User: The target is the SpoIIAA-like protein from Geothermobacter hydrogeniphilus.

Target sequence: MDLWFDEKNNIAYIVLTGTLNKDIVLEALESTINCDKYKNGMCRLWDLRNADFSELKSEDIMSIATKSCKLSSTVSEVNVAIVVKDDLDYGLSRMFQSYTNRTSQNMVFRTIEEAEQWLMEVG

Starting antibody Fv, numbered sequentially along each chain: VH: EVQLVESGGGLVQPGGSLRLSCAASGFTFSYSQMHWVRQAPGKGLEWVASIFVIFGDTYYADSVKGRFTISADTSKNTAYLQMNSLRAEDTAVYYCARANDGDRVDYGGMAYWGQGTLVTVSS VL: DIQMTQSPSSLSASVGDRVTITCRASQSIFHNLAWYQQKPGKAPKLLIYSAIFLLSGVPSRFSGSRSGTDFTLTISSLQPEDFATYYCQQYADIPYTFGQGTKVEIK

A model of the two together, with the target as the first chain:
């Protein structure tokens, strides 16, 4: 996991590579929100273009969504961009988005540039 | 180009059954979320059912639970709505719909709609 | 379930008028709201997603905004092709729900 912060634009960047499972995703989220540079309400950009979702199942997506809602602070509305390359990863990210929309604003993109533009427009 | 074509509508007596089909093309059907939305004559739009095609997870409006079944056949790129125990209040134009599919993606926005198929339930 | 209260139910306007349509959600939905245009005998057409973003090919006279649970569709200068019924729709939680619609008629 690579994690860095653009404090000027209020964005945390999370990069995951390789084969994902639910524990890897949740550990990355927990590490991000517990980092001392992470400010409450900071937008998140997940760069998953080099990640492989093929081992994830429906129950994993639901478990990630449920636990992400619990791990995310209830004190601030947050905008989350998810960037993926493959159509499978895209479809699974859509499913995740559907389960989390009541607790955060999630959007899925094919490019970092579109994701950054969206975060600037909604932030 | 994305196309959705509904078929299977018609006149049916109360208590009868119909199966609607939504033939899809121009996108990766297996990774899509498909919806059925209905509109009674002179009335507004009502969400009926959704399916995440990849895992077959289904969701229904309370008004149709236990009577309607959404399904998908990836070998035919077709979604179905099996409607049983039909009632007069099920009379509507039935649309199939799909979320936006581009560089900026929004799973909630139904960007692609079929032309609709009319179902009339009367004695 | 999330209720969407749309107003007005109808309005009359002239070409060139500024038109404003509102939706209120019964609970927080963040930006998980879409606006649709529907003409008689046609399927709905998506105009705005994520409350504020125009779908590609939608004219720039359409705009969306959010203030808490209140959402607004604005047409800055009404054109002849804009006479239609408009719906908001939340997609924050199942069941997805629509507002009852606003019919925009020529004066």

Reply: Every structure here is modelled, and every effect on binding is a prediction rather than a measurement.

User: What happens with heavy F55S, V105E and A111Y?

Reply: The modelled interface deteriorates. Heavy F55, in CDR-H2, lies against target K57, S58, L92 and M95, a partly hydrophobic patch that serine hardly reaches. Heavy V105 loses its contact with target Y90 and its backbone hydrogen bond to target V108. Position 111 makes no lasting contact either way. Lost packing is a plausible cause, and the starting design stays.

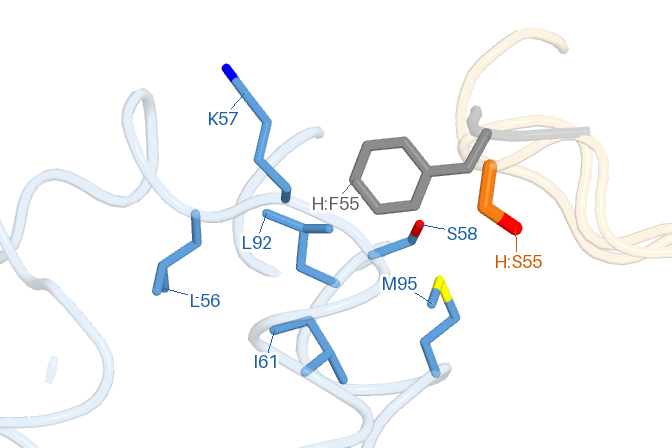
Heavy F55S near target K57, S58, L92 and M95, with the old side chain gray, the new one orange and target residues blue. The close-ups each come from a single predicted structure, whose polar contacts are dashed; the text follows the consensus of the predictions, so the two can differ.

User: What about heavy F52L, R98N and Y107S?

Reply: This round is computed to be unfavorable. Heavy L52 keeps target M95 and Y99 but loses S98. Heavy R98N removes a positive charge near target R94, which ought to help, but Y107S in CDR-H3 gives up hydrogen bonds to R94 and packing against target R94 and Q97. Shrinking the aromatics may outweigh the relief.

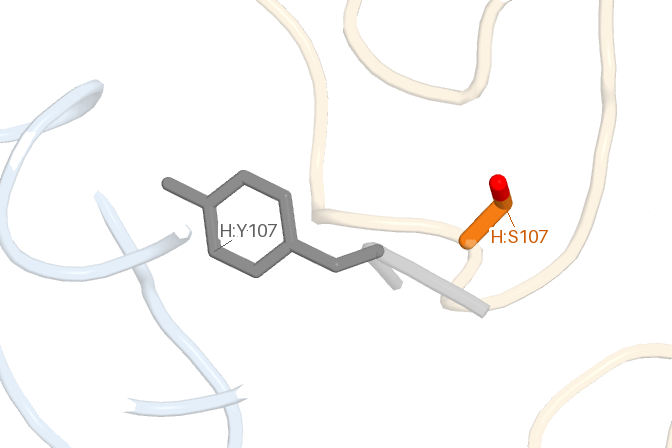
Heavy Y107S, with the old binder laid onto the new pose and no target residue close enough to draw.

User: And light Y91E?

Reply: It is expected to enhance affinity, and this becomes the best design so far. The CDR-L3 position hydrogen-bonds to target N101 through its backbone before and after, so the gain looks indirect. Heavy N100 and D101 gain backbone hydrogen bonds to target R94 and R110, respectively, and heavy Y107 meets target Y90, although light Y96 loses its bond to target S98.

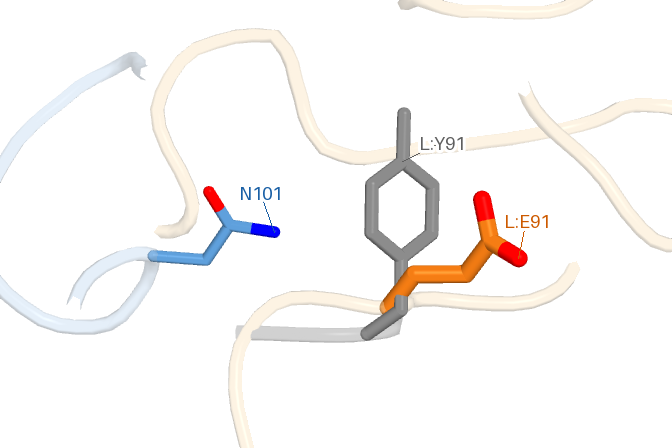
Light Y91E beside target N101.

User: How does heavy Q33E do on that background?

Reply: The edit is computed to be unfavorable and is dropped. The CDR-H1 glutamine has no lasting contact, while glutamate forms a salt bridge with target R94. However, heavy N100 loses its backbone bond to R94, and light Y49 leaves target M107. The contacts don't fully explain the result, but a new salt bridge does not guarantee a gain.

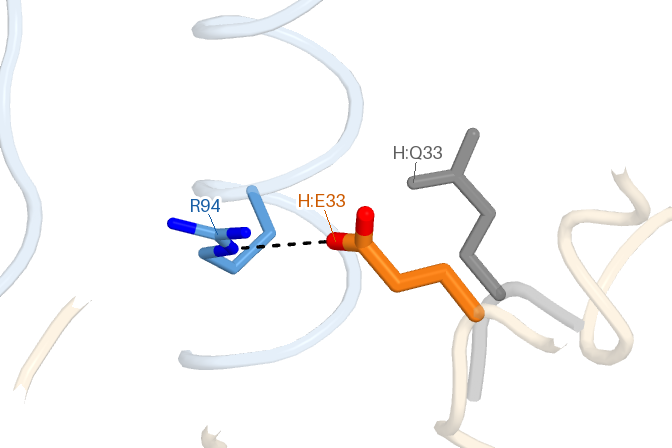
Heavy Q33E beside target R94.

User: What do heavy V105F and light N32L do?

Reply: The modelled interface deteriorates sharply, and the binder cannot be placed reliably, so the new contacts are unknown. In the best design so far, heavy V105 rests against target E114, and light N32 in CDR-L1 hydrogen-bonds to target N101 and Q105. Leucine cannot make those side-chain bonds, though the bulkier phenylalanine could also be responsible.

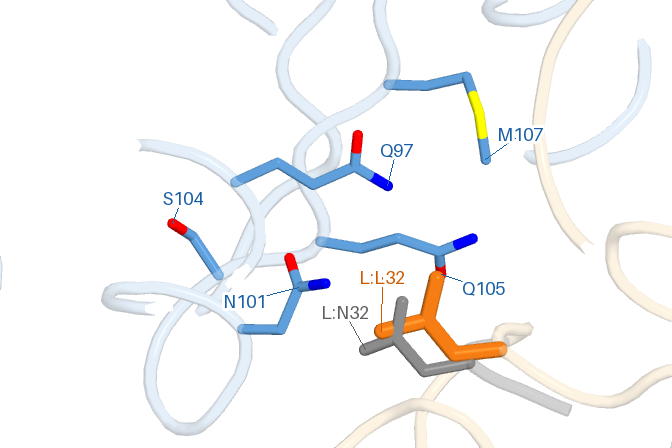
Light N32L among target Q97, N101, S104, Q105 and M107.

User: How about heavy F55G with light F30M?

Reply: The pair is expected to reduce affinity. Heavy G55 only grazes target S58, abandoning the patch around L92 and M95. Light M30 still lies along target E77, S104 and Q105, trading T103 for V78, while light N32 loses its bond to Q105. Removing the heavy-chain ring seems the likelier cost.

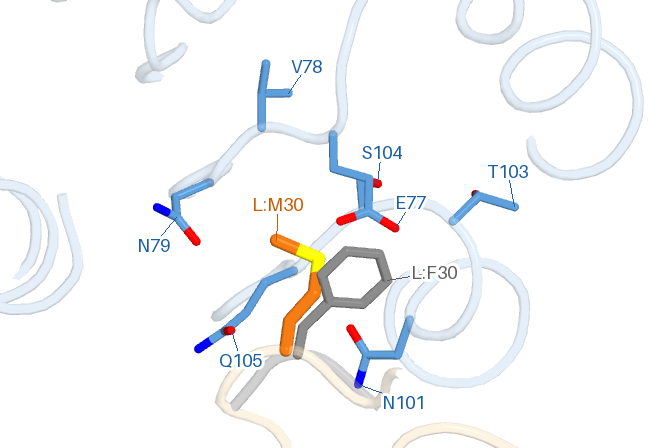
Light F30M near target E77, V78, T103, S104 and Q105.

User: What comes of heavy F55L with light N32I and Y96R?

Reply: Together they are computed to be strongly unfavorable. Heavy L55 retains the phenylalanine's partners, and light position 96 only skims target S98 with either residue. Light I32 still touches target N101 but loses the hydrogen bonds to N101 and Q105. That suggests the site wants a polar amide, though no variant isolates it.

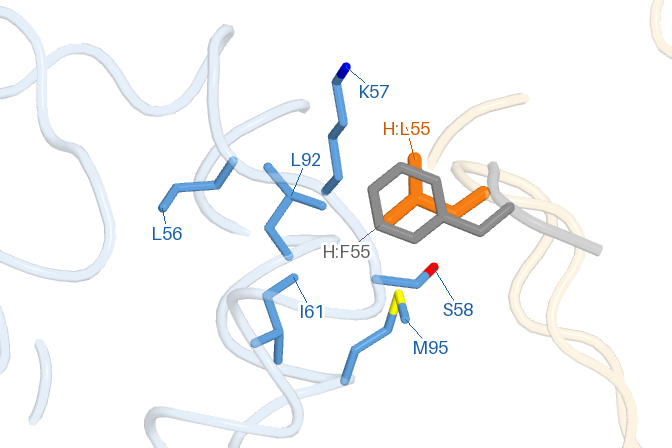
Heavy F55L near target K57, S58, L92 and M95.

User: And heavy G102Y?

Reply: Here the modelled interface deteriorates. This CDR-H3 glycine hydrogen-bonds through its backbone to target Y90. Tyrosine instead leans on target D87 and R110, and the backbone bonds from heavy N100 and D101 disappear too. The loop probably needs glycine's small size or flexibility to sit properly.

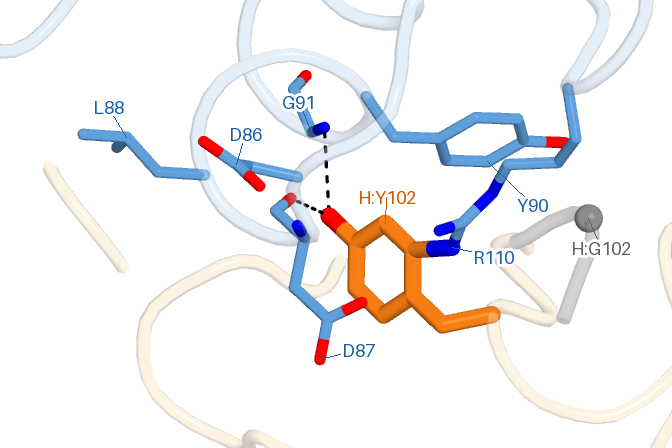
Heavy G102Y near target D87, Y90 and R110, with the old binder laid onto the new pose.

User: What is the effect of heavy D101R and G108F with light Y49K?

Reply: Affinity is expected to fall steeply. Heavy R101 loses the aspartate's contacts with target Y90 and R110, perhaps repelled by the latter. Light K49, in the framework, gives up target M107. Heavy F108 reaches target R94 and N101, but heavy Y107 loses its hydrogen bonds to target R110 and E114, suggesting a disturbed CDR-H3.

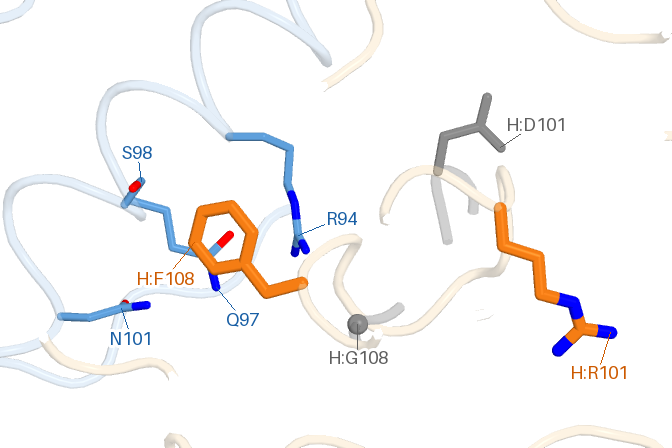
Heavy G108F and D101R, with target R94, Q97, S98 and N101 drawn and the old binder laid onto the new pose.

User: What about heavy Q33E, V53I and A99P?

Reply: The modelled interface improves, making this the best design so far. Heavy E33 again forms a salt bridge with target R94, heavy I53 makes no lasting contact, and heavy P99 brushes R94 as alanine does. Nearby, heavy F52 gains target R94 and heavy I54 gains target L88. Since Q33E alone is unfavorable, its companions appear to matter, possibly because proline stiffens CDR-H3.

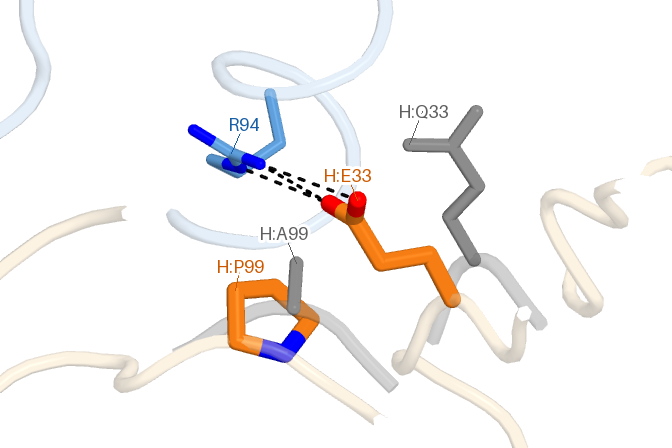
Heavy A99P and Q33E beside target R94.

User: How do heavy Y31W, F52D and Y107H fare?

Reply: They are computed to be highly unfavorable, with no trustworthy placement of the binder. Beforehand, heavy Y31 covers target D87 and L88, and heavy F52 covers target R94, M95 and S98. Heavy Y107 lies against target Y90 and V108 through R110, hydrogen-bonding to E114 and the R110 backbone. Aspartate beside methionine or the shorter histidine could each be costly, but the effects cannot be separated.

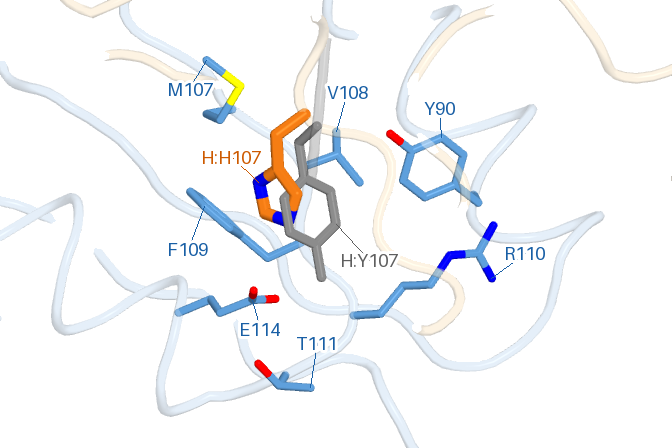
Heavy Y107H near target Y90, V108, F109, R110 and E114.

User: And heavy P99K with light D93E?

Reply: These are expected to reduce affinity greatly. Heavy K99 puts a positive charge next to target R94. Light D93, in CDR-L3, has a salt bridge with target R102, which the longer glutamate loses despite having the same charge. Repulsion and poorer salt-bridge geometry may both contribute.

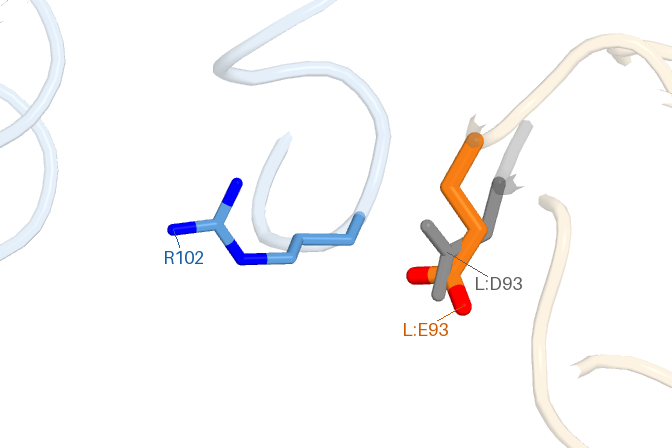
Light D93E beside target R102.

User: What happens with heavy N100G and light Y96W?

Reply: This combination is computed to be favorable and becomes the best design so far. Heavy N100 only grazes target Y90, whereas glycine makes a backbone hydrogen bond to it, perhaps by letting the loop approach more closely. Light W96 skims target S98 just as tyrosine does, and light N32 regains a bond to the target N101 backbone. Neither edit is tested alone.

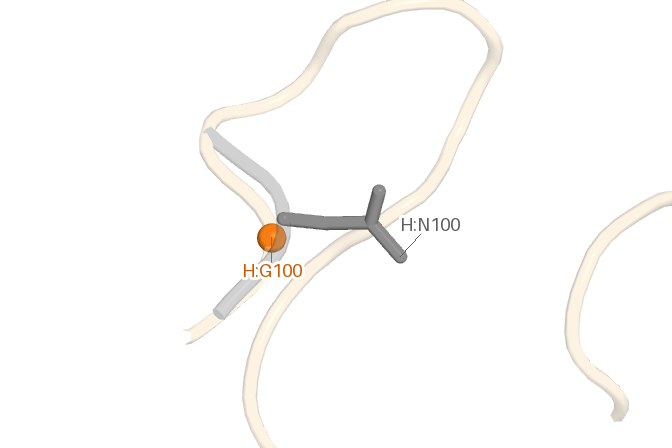
Heavy N100G, with no target residue close enough to draw.

User: How about heavy Y31L with light S50I and A92D?

Reply: The modelled interface deteriorates markedly. Heavy L31 keeps target D87 and L88. Light I50, in CDR-L2, exchanges a hydrogen bond to target W118 for packing against W118 and M107. Light D92 loses the backbone bond to target R102, and heavy D57 and Y59 lose theirs to target S58 and Y99. The added packing apparently cannot repay these losses.

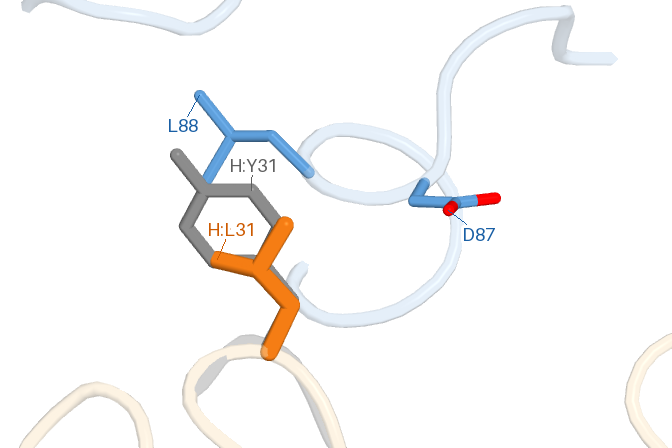
Heavy Y31L beside target D87 and L88.

User: What do heavy V105A and D106G with light P95L do?

Reply: They are expected to enhance affinity and are carried forward. None of these positions has a lasting target contact before or after, so the effect probably comes through loop shape. Heavy Y107 gains a backbone hydrogen bond to target R94, and light I2 and Q27 engage target R102, though light R66 loses its salt bridge with target E77.

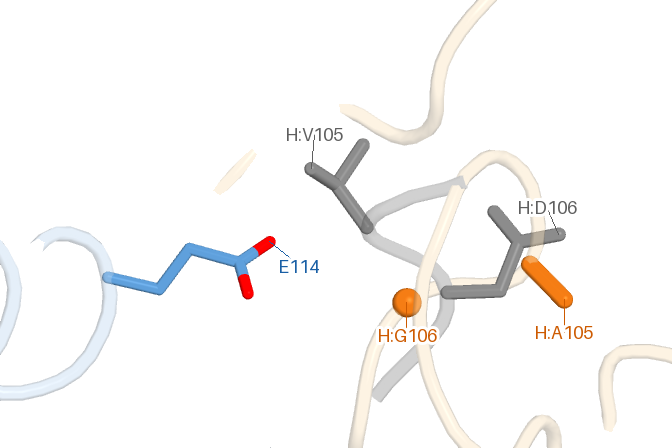
Heavy D106G and V105A, with target E114 drawn.

User: Which design is best overall?

Reply: That last one, which has a confidently modelled interface and is computed to be far more favorable than the start. It carries heavy Q33E, V53I, A99P, N100G, V105A and D106G, with light Y91E, P95L and Y96W.

Final sequence: VH: EVQLVESGGGLVQPGGSLRLSCAASGFTFSYSEMHWVRQAPGKGLEWVASIFIIFGDTYYADSVKGRFTISADTSKNTAYLQMNSLRAEDTAVYYCARPGDGDRAGYGGMAYWGQGTLVTVSS VL: DIQMTQSPSSLSASVGDRVTITCRASQSIFHNLAWYQQKPGKAPKLLIYSAIFLLSGVPSRFSGSRSGTDFTLTISSLQPEDFATYYCQQEADILWTFGQGTKVEIK

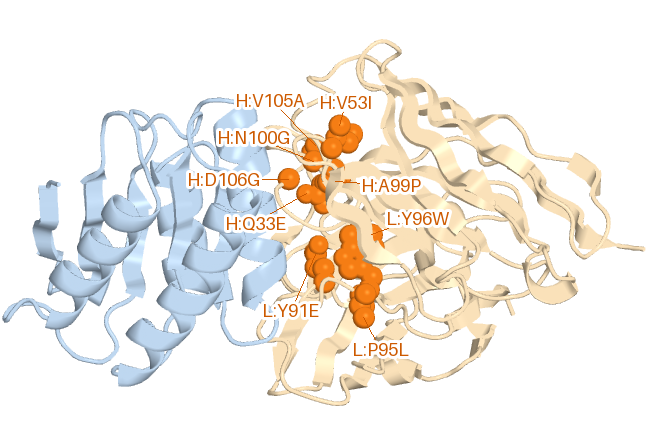
The whole final complex, with the target pale blue, the binder pale orange and side chains that differ from the start as orange spheres.

User: What does this target want from a binder?

Reply: The predictions favor large hydrophobic side chains at heavy 52 and 55 against the target's L92 and M95 patch, and tyrosine at heavy 107, spanning target Y90, F109, R110 and E114. They favor hydrogen-bonding groups at light N32 for target N101 and Q105, light S50 for target W118, and heavy D57 and Y59 for target S58 and Y99.

Acidic residues suit the target's arginines: light D93 at R102, heavy D101 at R110, and heavy E33 at R94, the last only alongside other edits. Glycine at heavy 100 and 102 appears to help CDR-H3 settle, and light E91 seems to help indirectly.

The predictions argue against positive charge near target R94 or R110, bulk at heavy 102, hydrophobic replacements for light N32, and shrinking the contacting aromatics to serine or glycine. Most edits come in groups, so these preferences are largely inferences.